User: How does this starting minibinder sit on its target, a DUF2262 domain-containing protein from Gammaproteobacteria?

Target: MYADVLDRLTQCVRRDGKPDGGLEGKFDFQGEEVSVAVDPDDEEWDVILWRAKEVLSKLELYERKAKEKILQDCFSSYNDDWRQQDEPVLTEDQFLQRIKLVHIWFLGVDGVDFMYSDGGMFGGHSLISQSFDGENFTYVQMYG

Starting design: MRYALVVEYEGGSGNIYFLLKLVDEEEYEKLKKLVDEDPEEALKYIPPEQVKRLKKRPYRLYAEEI

Backbone model:
Amino acid sequence: MYADVLDRLTQCVRRDGKPDGGLEGKFDFQGEEVSVAVDPDDEEWDVILWRAKEVLSKLELYERKAKEKILQDCFSSYNDDWRQQDEPVLTEDQFLQRIKLVHIWFLGVDGVDFMYSDGGMFGGHSLISQSFDGENFTYVQMYG
Amino acid sequence: MRYALVVEYEGGSGNIYFLLKLVDEEEYEKLKKLVDEDPEEALKYIPPEQVKRLKKRPYRLYAEEI
């Protein structure tokens, strides 16, 4: 079970070696290594870890929801704007198969960020699908 | 054309890009001025929950075409 990573989390450290208050770990998802971080954001640890356990116990569901938001916001942009003229137009399934989950952040009680590699589609910028209520993914940002 | 508000954190390893919906060139040029003149007003182009997160540490805000 993916939620088992929560039993193996280690303390995040800053560049100076001091603790930064968060926890992190790694697990395998669909043949890829995924990093996870948990930042309490002034919440009690039992509350934020409960959120992380809920999401990771249903990871395929939440990952599907996160990808659907990326599809909604980024698919036409890729085919119409980022794609080179000599590259084929992607179907939705081909687009979704190119992005891979690489990081998950649990940020306070309700913040959940799923970060995807861009599969070469957006100039190497990662795509972050975001939930601010712990359940619905309502925004996509780029990172790079 | 793709326009973004960009957040660069002090000591960060990468930039955060908030893609701007339905912004044409005229609106984009106004936003570039707004970022310099009233950055708090420019932050209304991104979700309030994101504003809350980004204000937890020092950052620079600017507009960019990507």
């Amino acid at each position: 079970m993916y939620a088992d990573v929560l039993d193996r989390l280690t303390q995040c450290v800053r560049r100076d070696g001091k603790p930064d208050g968060g926890l992190e770990g790694k697990f395998d998802f669909q043949g890829e290594e995924v990093s996870v971080a948990v930042d309490p954001d002034d919440e009690e640890w039992d509350v934020i870890l409960w959120r992380a356990k809920e999401v990771l116990s249903k990871l395929e569901l939440y990952e599907r929801k996160a990808k659907e938001k990326i599809l909604q916001d980024c698919f036409s942009s890729y085919n119409d704007d980022w794609r080179q003229q000599d590259e084929p137009v992607l179907t939705e399934d081909q687009f979704l198969q190119r992005i891979k989950l690489v990081h998950i952040w649990f940020l306070g009680v309700d913040g959940v960020d799923f970060m995807y590699s861009d599969g070469g589609m957006f100039g190497g910028h990662s795509l972050i699908s975001q939930s601010f209520d712990g359940e619905n993914f309502t925004y996509v940002q780029m990172y790079g | 054309m793709r326009y973004a508000l960009v957040v660069e954190y002090e000591g960060g390893s990468g930039n955060i890009y908030f893609l701007l919906k339905l912004v044409d060139e005229e609106e984009y040029e106004k936003l570039k001025k707004l970022v310099d003149e009233d950055p708090e007003e420019a932050l209304k182009y991104i979700p309030p929950e994101q504003v809350k997160r980004l204000k937890k540490r020092p950052y620079r805000l600017y507009a960019e075409e990507i």

Advisor: The binder's third helix faces the target's strands. Its Q50 hydrogen-bonds to target Q130 and Q141, its R53 and K56 form salt bridges with D113 and D41 respectively, and its E49 and R53 rest against F132. Elsewhere, binder L19 meets target M142, and binder P47 meets target Y139. All structures and binding effects here are computed and would need experiments to confirm them.

User: Q50E would impair recognition of the target. True?

Advisor: True, recognition is predicted to suffer. Glutamate keeps the hydrogen bond to target Q130 but loses the one to Q141, and brings a negative charge near D113, which may repel it.

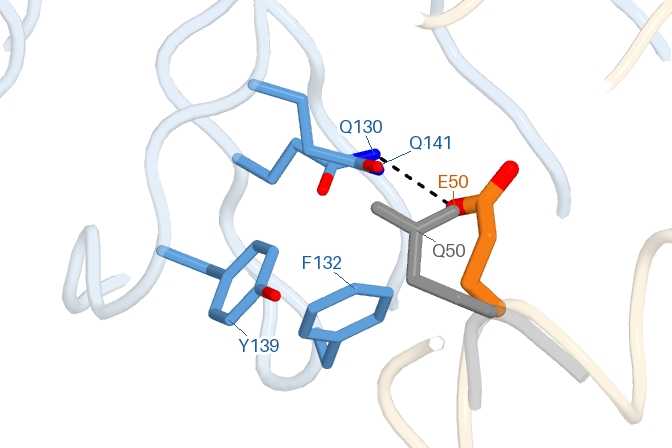
Q50E beside target Q130, F132, Y139 and Q141, with the old side chain gray, the new one orange and target residues blue. In every panel, a dashed line is a polar contact in that particular model; only those that persist from model to model count as bonds in the text.

User: Up, down or flat: how does R53Y affect binding?

Advisor: Probably down, in the prediction. Tyrosine still touches target L107, but gives up the D113 salt bridge and F132 contact. The pose shifts, and binder L22 reaches target M142, apparently without compensating.

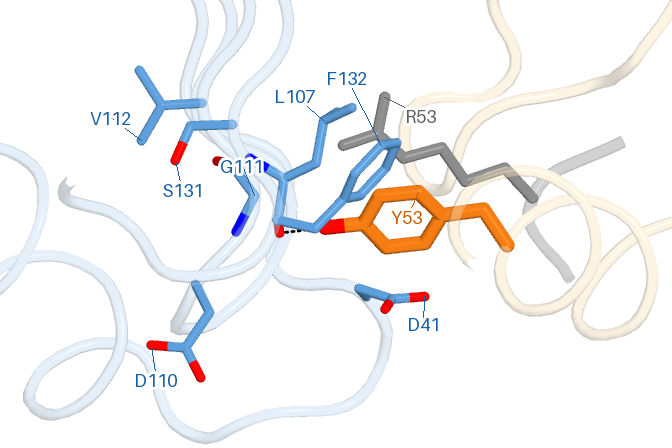
R53Y with target D41, L107 and F132.

User: If we introduce V7Q, should we expect the binder to improve?

Advisor: Yes, improvement is expected, and this mutant becomes the incumbent. Neither residue makes steady target contact from this first-strand position. Binder F18 now meets target Q141 and binder L22 meets M142, so the benefit may be indirect.

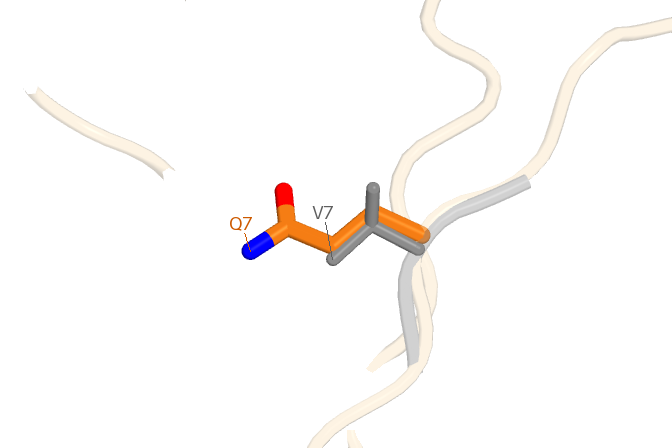
V7Q, with no target residue close enough to draw.

User: I46A would weaken recognition. True?

Advisor: True, and the predicted loss is large: the mutant has no reliable docking pose. This loop isoleucine only grazes target Y139, which hardly explains it. Its bulk may support the binder's own structure.

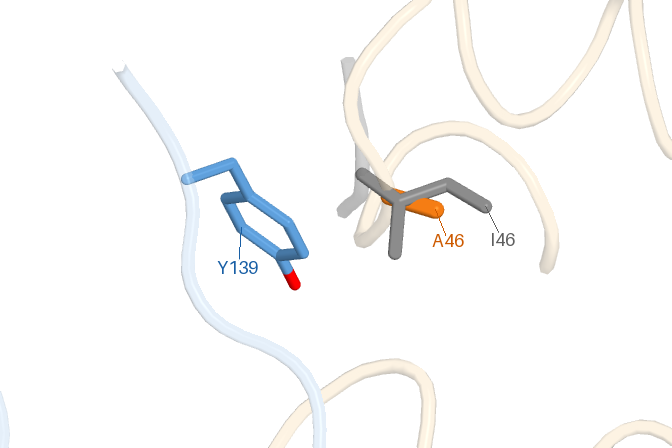
I46A near target Y139.

User: Up, down or flat for Y17S?

Advisor: Flat, by the prediction. This second-strand residue bonds to target G144 backbone to backbone, which serine does equally well. Binder L22 loses its contact with target M142 at no apparent cost.

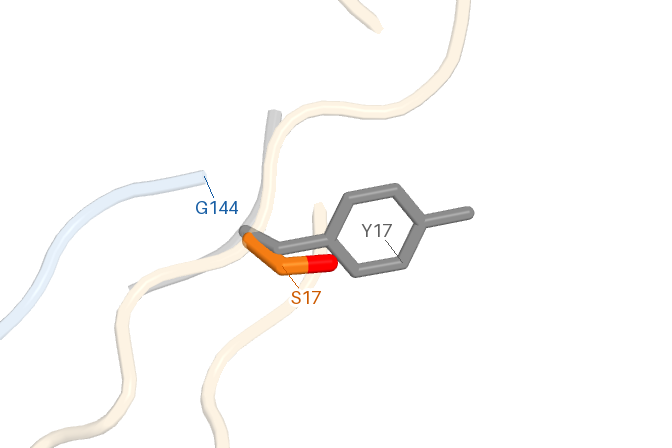
Y17S beside target G144.

User: Should we expect S13R to help?

Advisor: No, expect no meaningful change. The loop serine just brushes target R15. Arginine packs against it, adds hydrogen bonds with target V13 and R15, and forms a salt bridge with E24. Exposed polar contacts like these may gain little over contact with water.

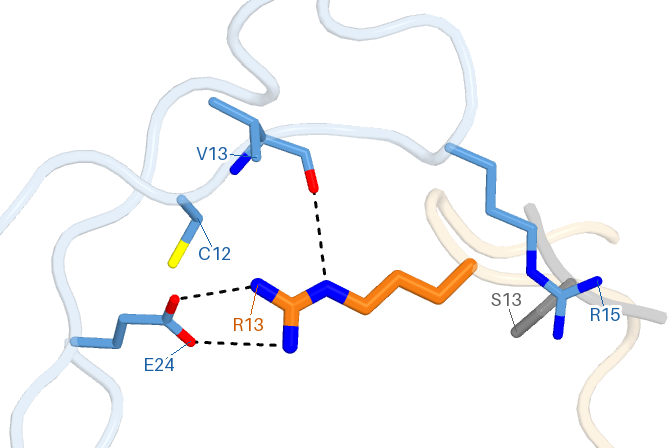
S13R with target V13, R15 and E24.

User: R2S would impair recognition. True?

Advisor: True, the prediction is weaker binding. Near the binder's N-terminus, arginine hydrogen-bonds to the backbone of target D81 and lies against W82. Serine keeps only faint contact with W82, and seems too short to hold this helix.

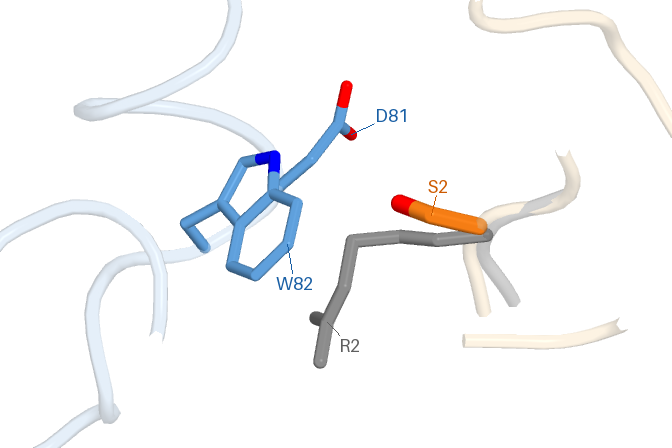
R2S beside target D81 and W82.

User: Which way does L20Y move binding: up, down or flat?

Advisor: Up, as modelled, making this the incumbent, with V7Q retained. Leucine's backbone bonds to target Y139. In a shifted pose, tyrosine pairs its backbone with target M142 and packs against M142 and G144, plausibly helped by its broad ring. Binder Q7 gains a bond to target Q141 and binder G12 to D39, while binder Y17 releases G144.

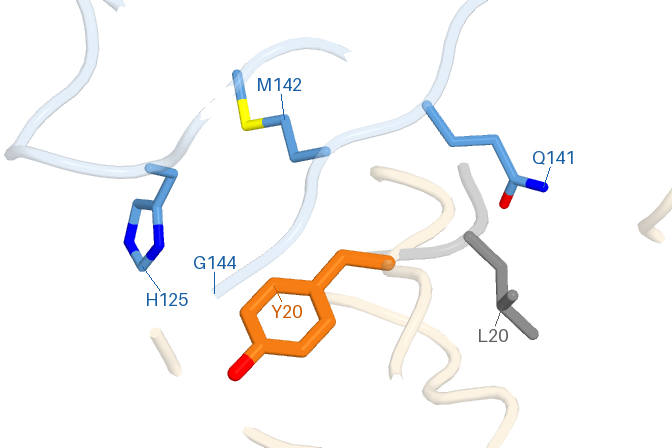
L20Y with target H125, Q141, M142 and G144.

User: Would R53Q improve the binder?

Advisor: No, expect a decline. In this pose, arginine pairs with target D113, bonds to the S131 backbone and rests on F132. Glutamine instead bonds to D41 and touches L107. Being shorter and neutral, it cannot replace the salt bridge.

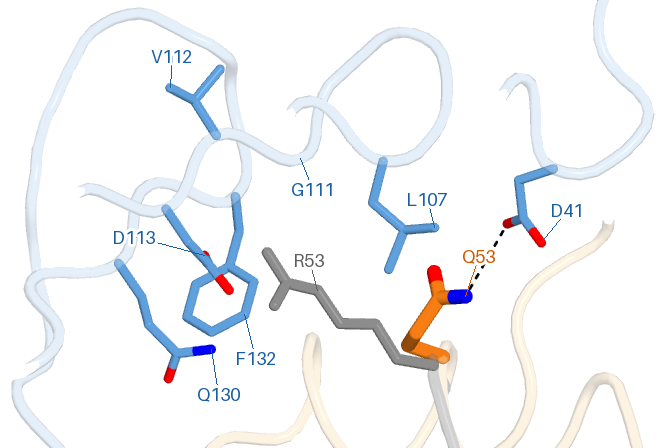
R53Q with target D41, L107, D113 and F132.

User: S13E would impair recognition. True?

Advisor: Not true; predicted recognition stays steady. Serine now contacts target G21 and hydrogen-bonds to D39. With glutamate the pose shifts, and the loop trades those partners for R14 and R15, including a salt bridge to R15. The exchange appears even.

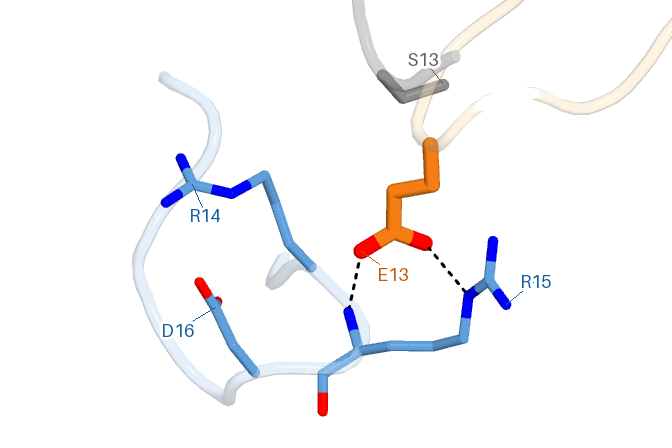
S13E near target R14 and R15, with the old binder laid onto the new pose.

User: Up, down or flat with R53F?

Advisor: Down, by a large predicted margin. Phenylalanine settles against target W105 and L107, abandoning D113, S131 and F132. The pose shifts, and binder R2 and G12 lose their bonds to target D81 and D39. Hydrophobic packing seems a poor replacement for arginine's charge and hydrogen bonding.

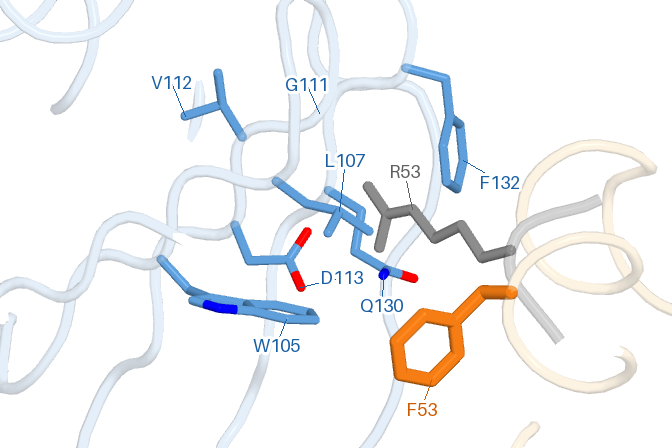
R53F with target W105, L107, D113 and F132.

User: If we introduce G11K, should binding improve?

Advisor: No, little change is expected. At the end of the first strand, glycine skims target D39 and D41. Lysine skims D39, W105, L107 and D113 without forming a salt bridge. Binder Y17 trades target D39 and L107 for Y143.

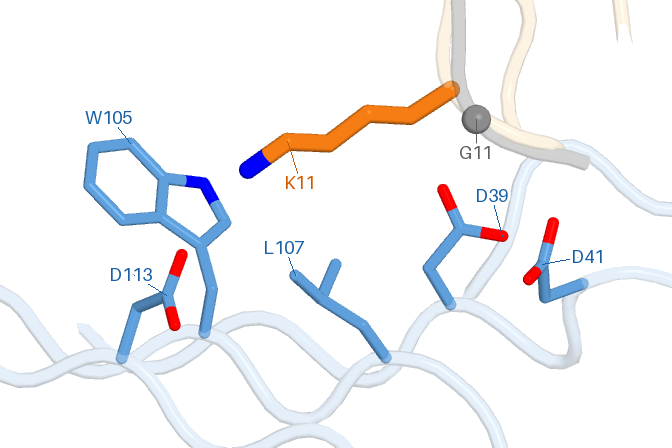
G11K with target D39, D41, W105, L107 and D113.

User: Y20N would weaken recognition. True?

Advisor: True, according to the prediction. Asparagine loses the backbone pairing with target M142 and the packing on M142 and G144, only brushing V140 and Q141. The pose shifts, and binder G12 and S13 lose backbone bonds to target D39. The ring probably helps hold the strand in place.

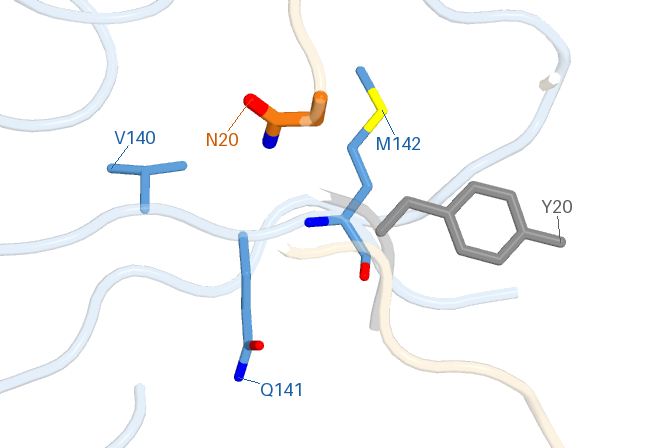
Y20N near target V140, Q141 and M142, with the old binder laid onto the new pose.

User: And I16F: up, down or flat?

Advisor: Down, as computed. This second-strand isoleucine rests against target R15, whereas phenylalanine finds no lasting partner. Binder S13 also loses its packing on target G21 and D39, so the larger ring may disturb the neighboring loop.

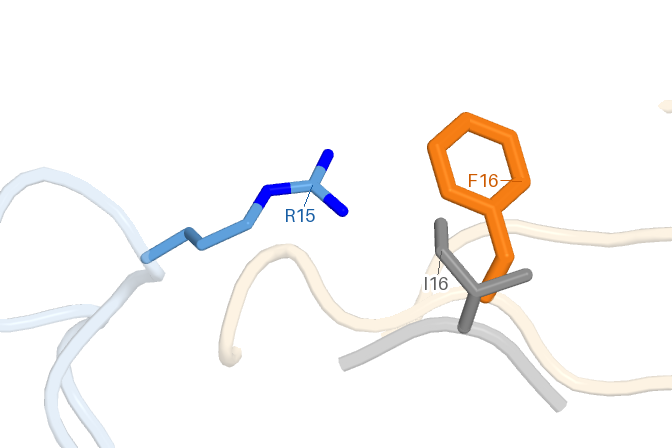
I16F near target R15.

User: Should we expect a gain from Q7L?

Advisor: No, expect about the same binding. Leucine drops the hydrogen bond to target Q141, while binder Y20's backbone picks one up there. Glutamine's bond therefore looks dispensable in this setting, and the incumbent keeps Q7.

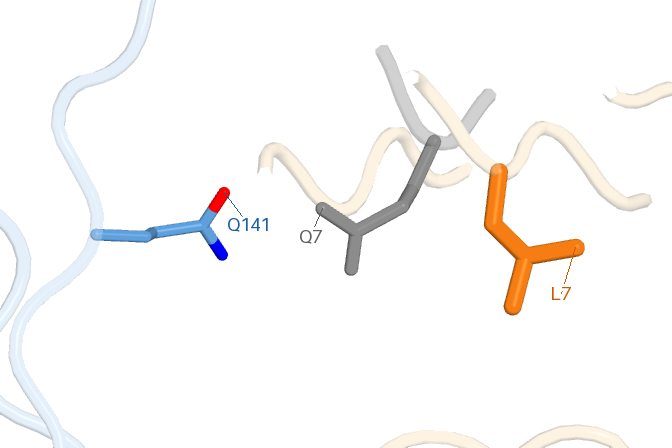
Q7L near target Q141.

User: F18I would impair recognition. True?

Advisor: Not true; predicted recognition improves, and F18I joins V7Q and L20Y in the incumbent. Both side chains only graze target M142, Y143 and G144, so contacts do not explain the gain. Branched isoleucine favors strands and may steady this one.

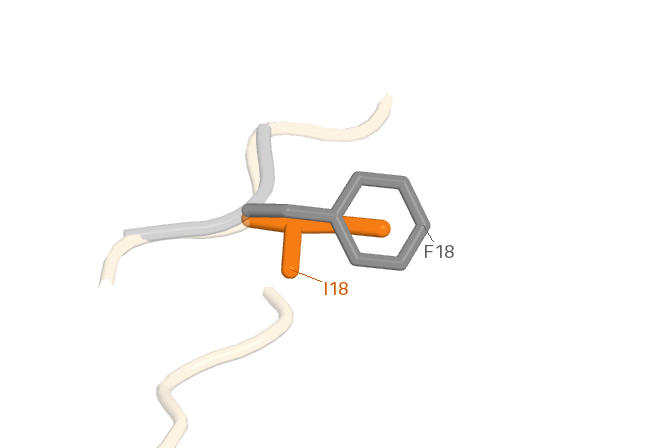
F18I, with no target residue close enough to draw.

User: Up, down or flat for R53Q on this incumbent?

Advisor: Down again in the prediction. Glutamine once more swaps target D113, S131 and F132 for D41 and L107. Extra packing, such as binder L19 on target I128, does not appear to cover the loss.

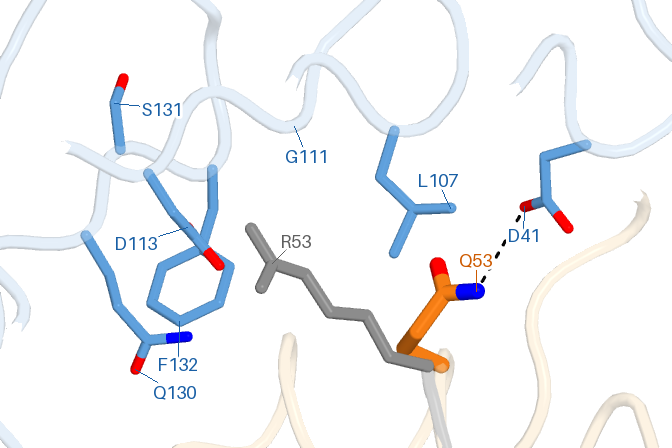
R53Q with target D41, L107, D113, S131 and F132.

User: Would Q50E improve this incumbent?

Advisor: No, expect a decline. Glutamate keeps the packing on target F132 but switches its hydrogen bond from Q130 to Q141, and binder I66 leaves target H125. The two Q50E mutants fall short with different bonding partners, suggesting that the charge itself is unwelcome.

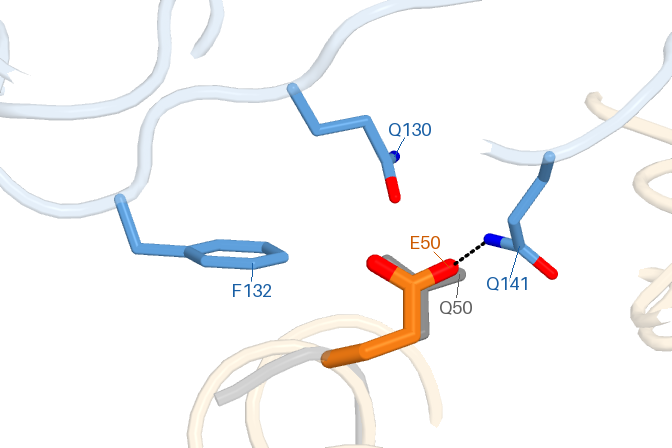
Q50E beside target Q130, F132 and Q141.

User: Which design is best overall?

Advisor: The one carrying V7Q, L20Y and F18I. It has a confidently modelled interface and is predicted to bind far better than the start.

Final design: MRYALVQEYEGGSGNIYILYKLVDEEEYEKLKKLVDEDPEEALKYIPPEQVKRLKKRPYRLYAEEI

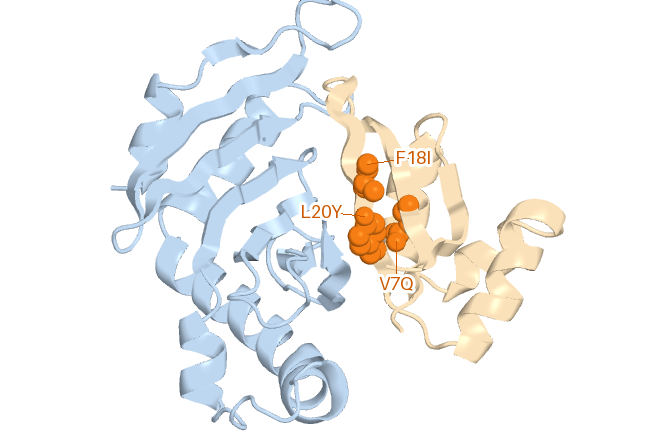
The final complex, with the target pale blue, the binder pale orange and the substituted side chains as orange spheres.

User: What does this target want from a binder?

Advisor: The predictions favor a long, positive side chain at binder position 53, where arginine reaches target D113, S131 and F132, and a neutral amide at 50, beside Q130. Binder K56 and R57 complement the acidic patch at target D41 and D42, though no mutant tests them. Tyrosine is favored at binder 20, with its backbone paired to target M142, and arginine at 2, against target D81 and W82.

Isoleucine is preferred at binder 16, 18 and 46, and glutamine or leucine at 7, possibly for indirect reasons. Positions 11, 13 and 17 tolerate the substitutions tried, although 17 was tested only before the pose changed. The predictions argue against aromatic or neutral replacements at 53, negative charge at 50, a bulky ring at 16, and small side chains at 2, 20 or 46.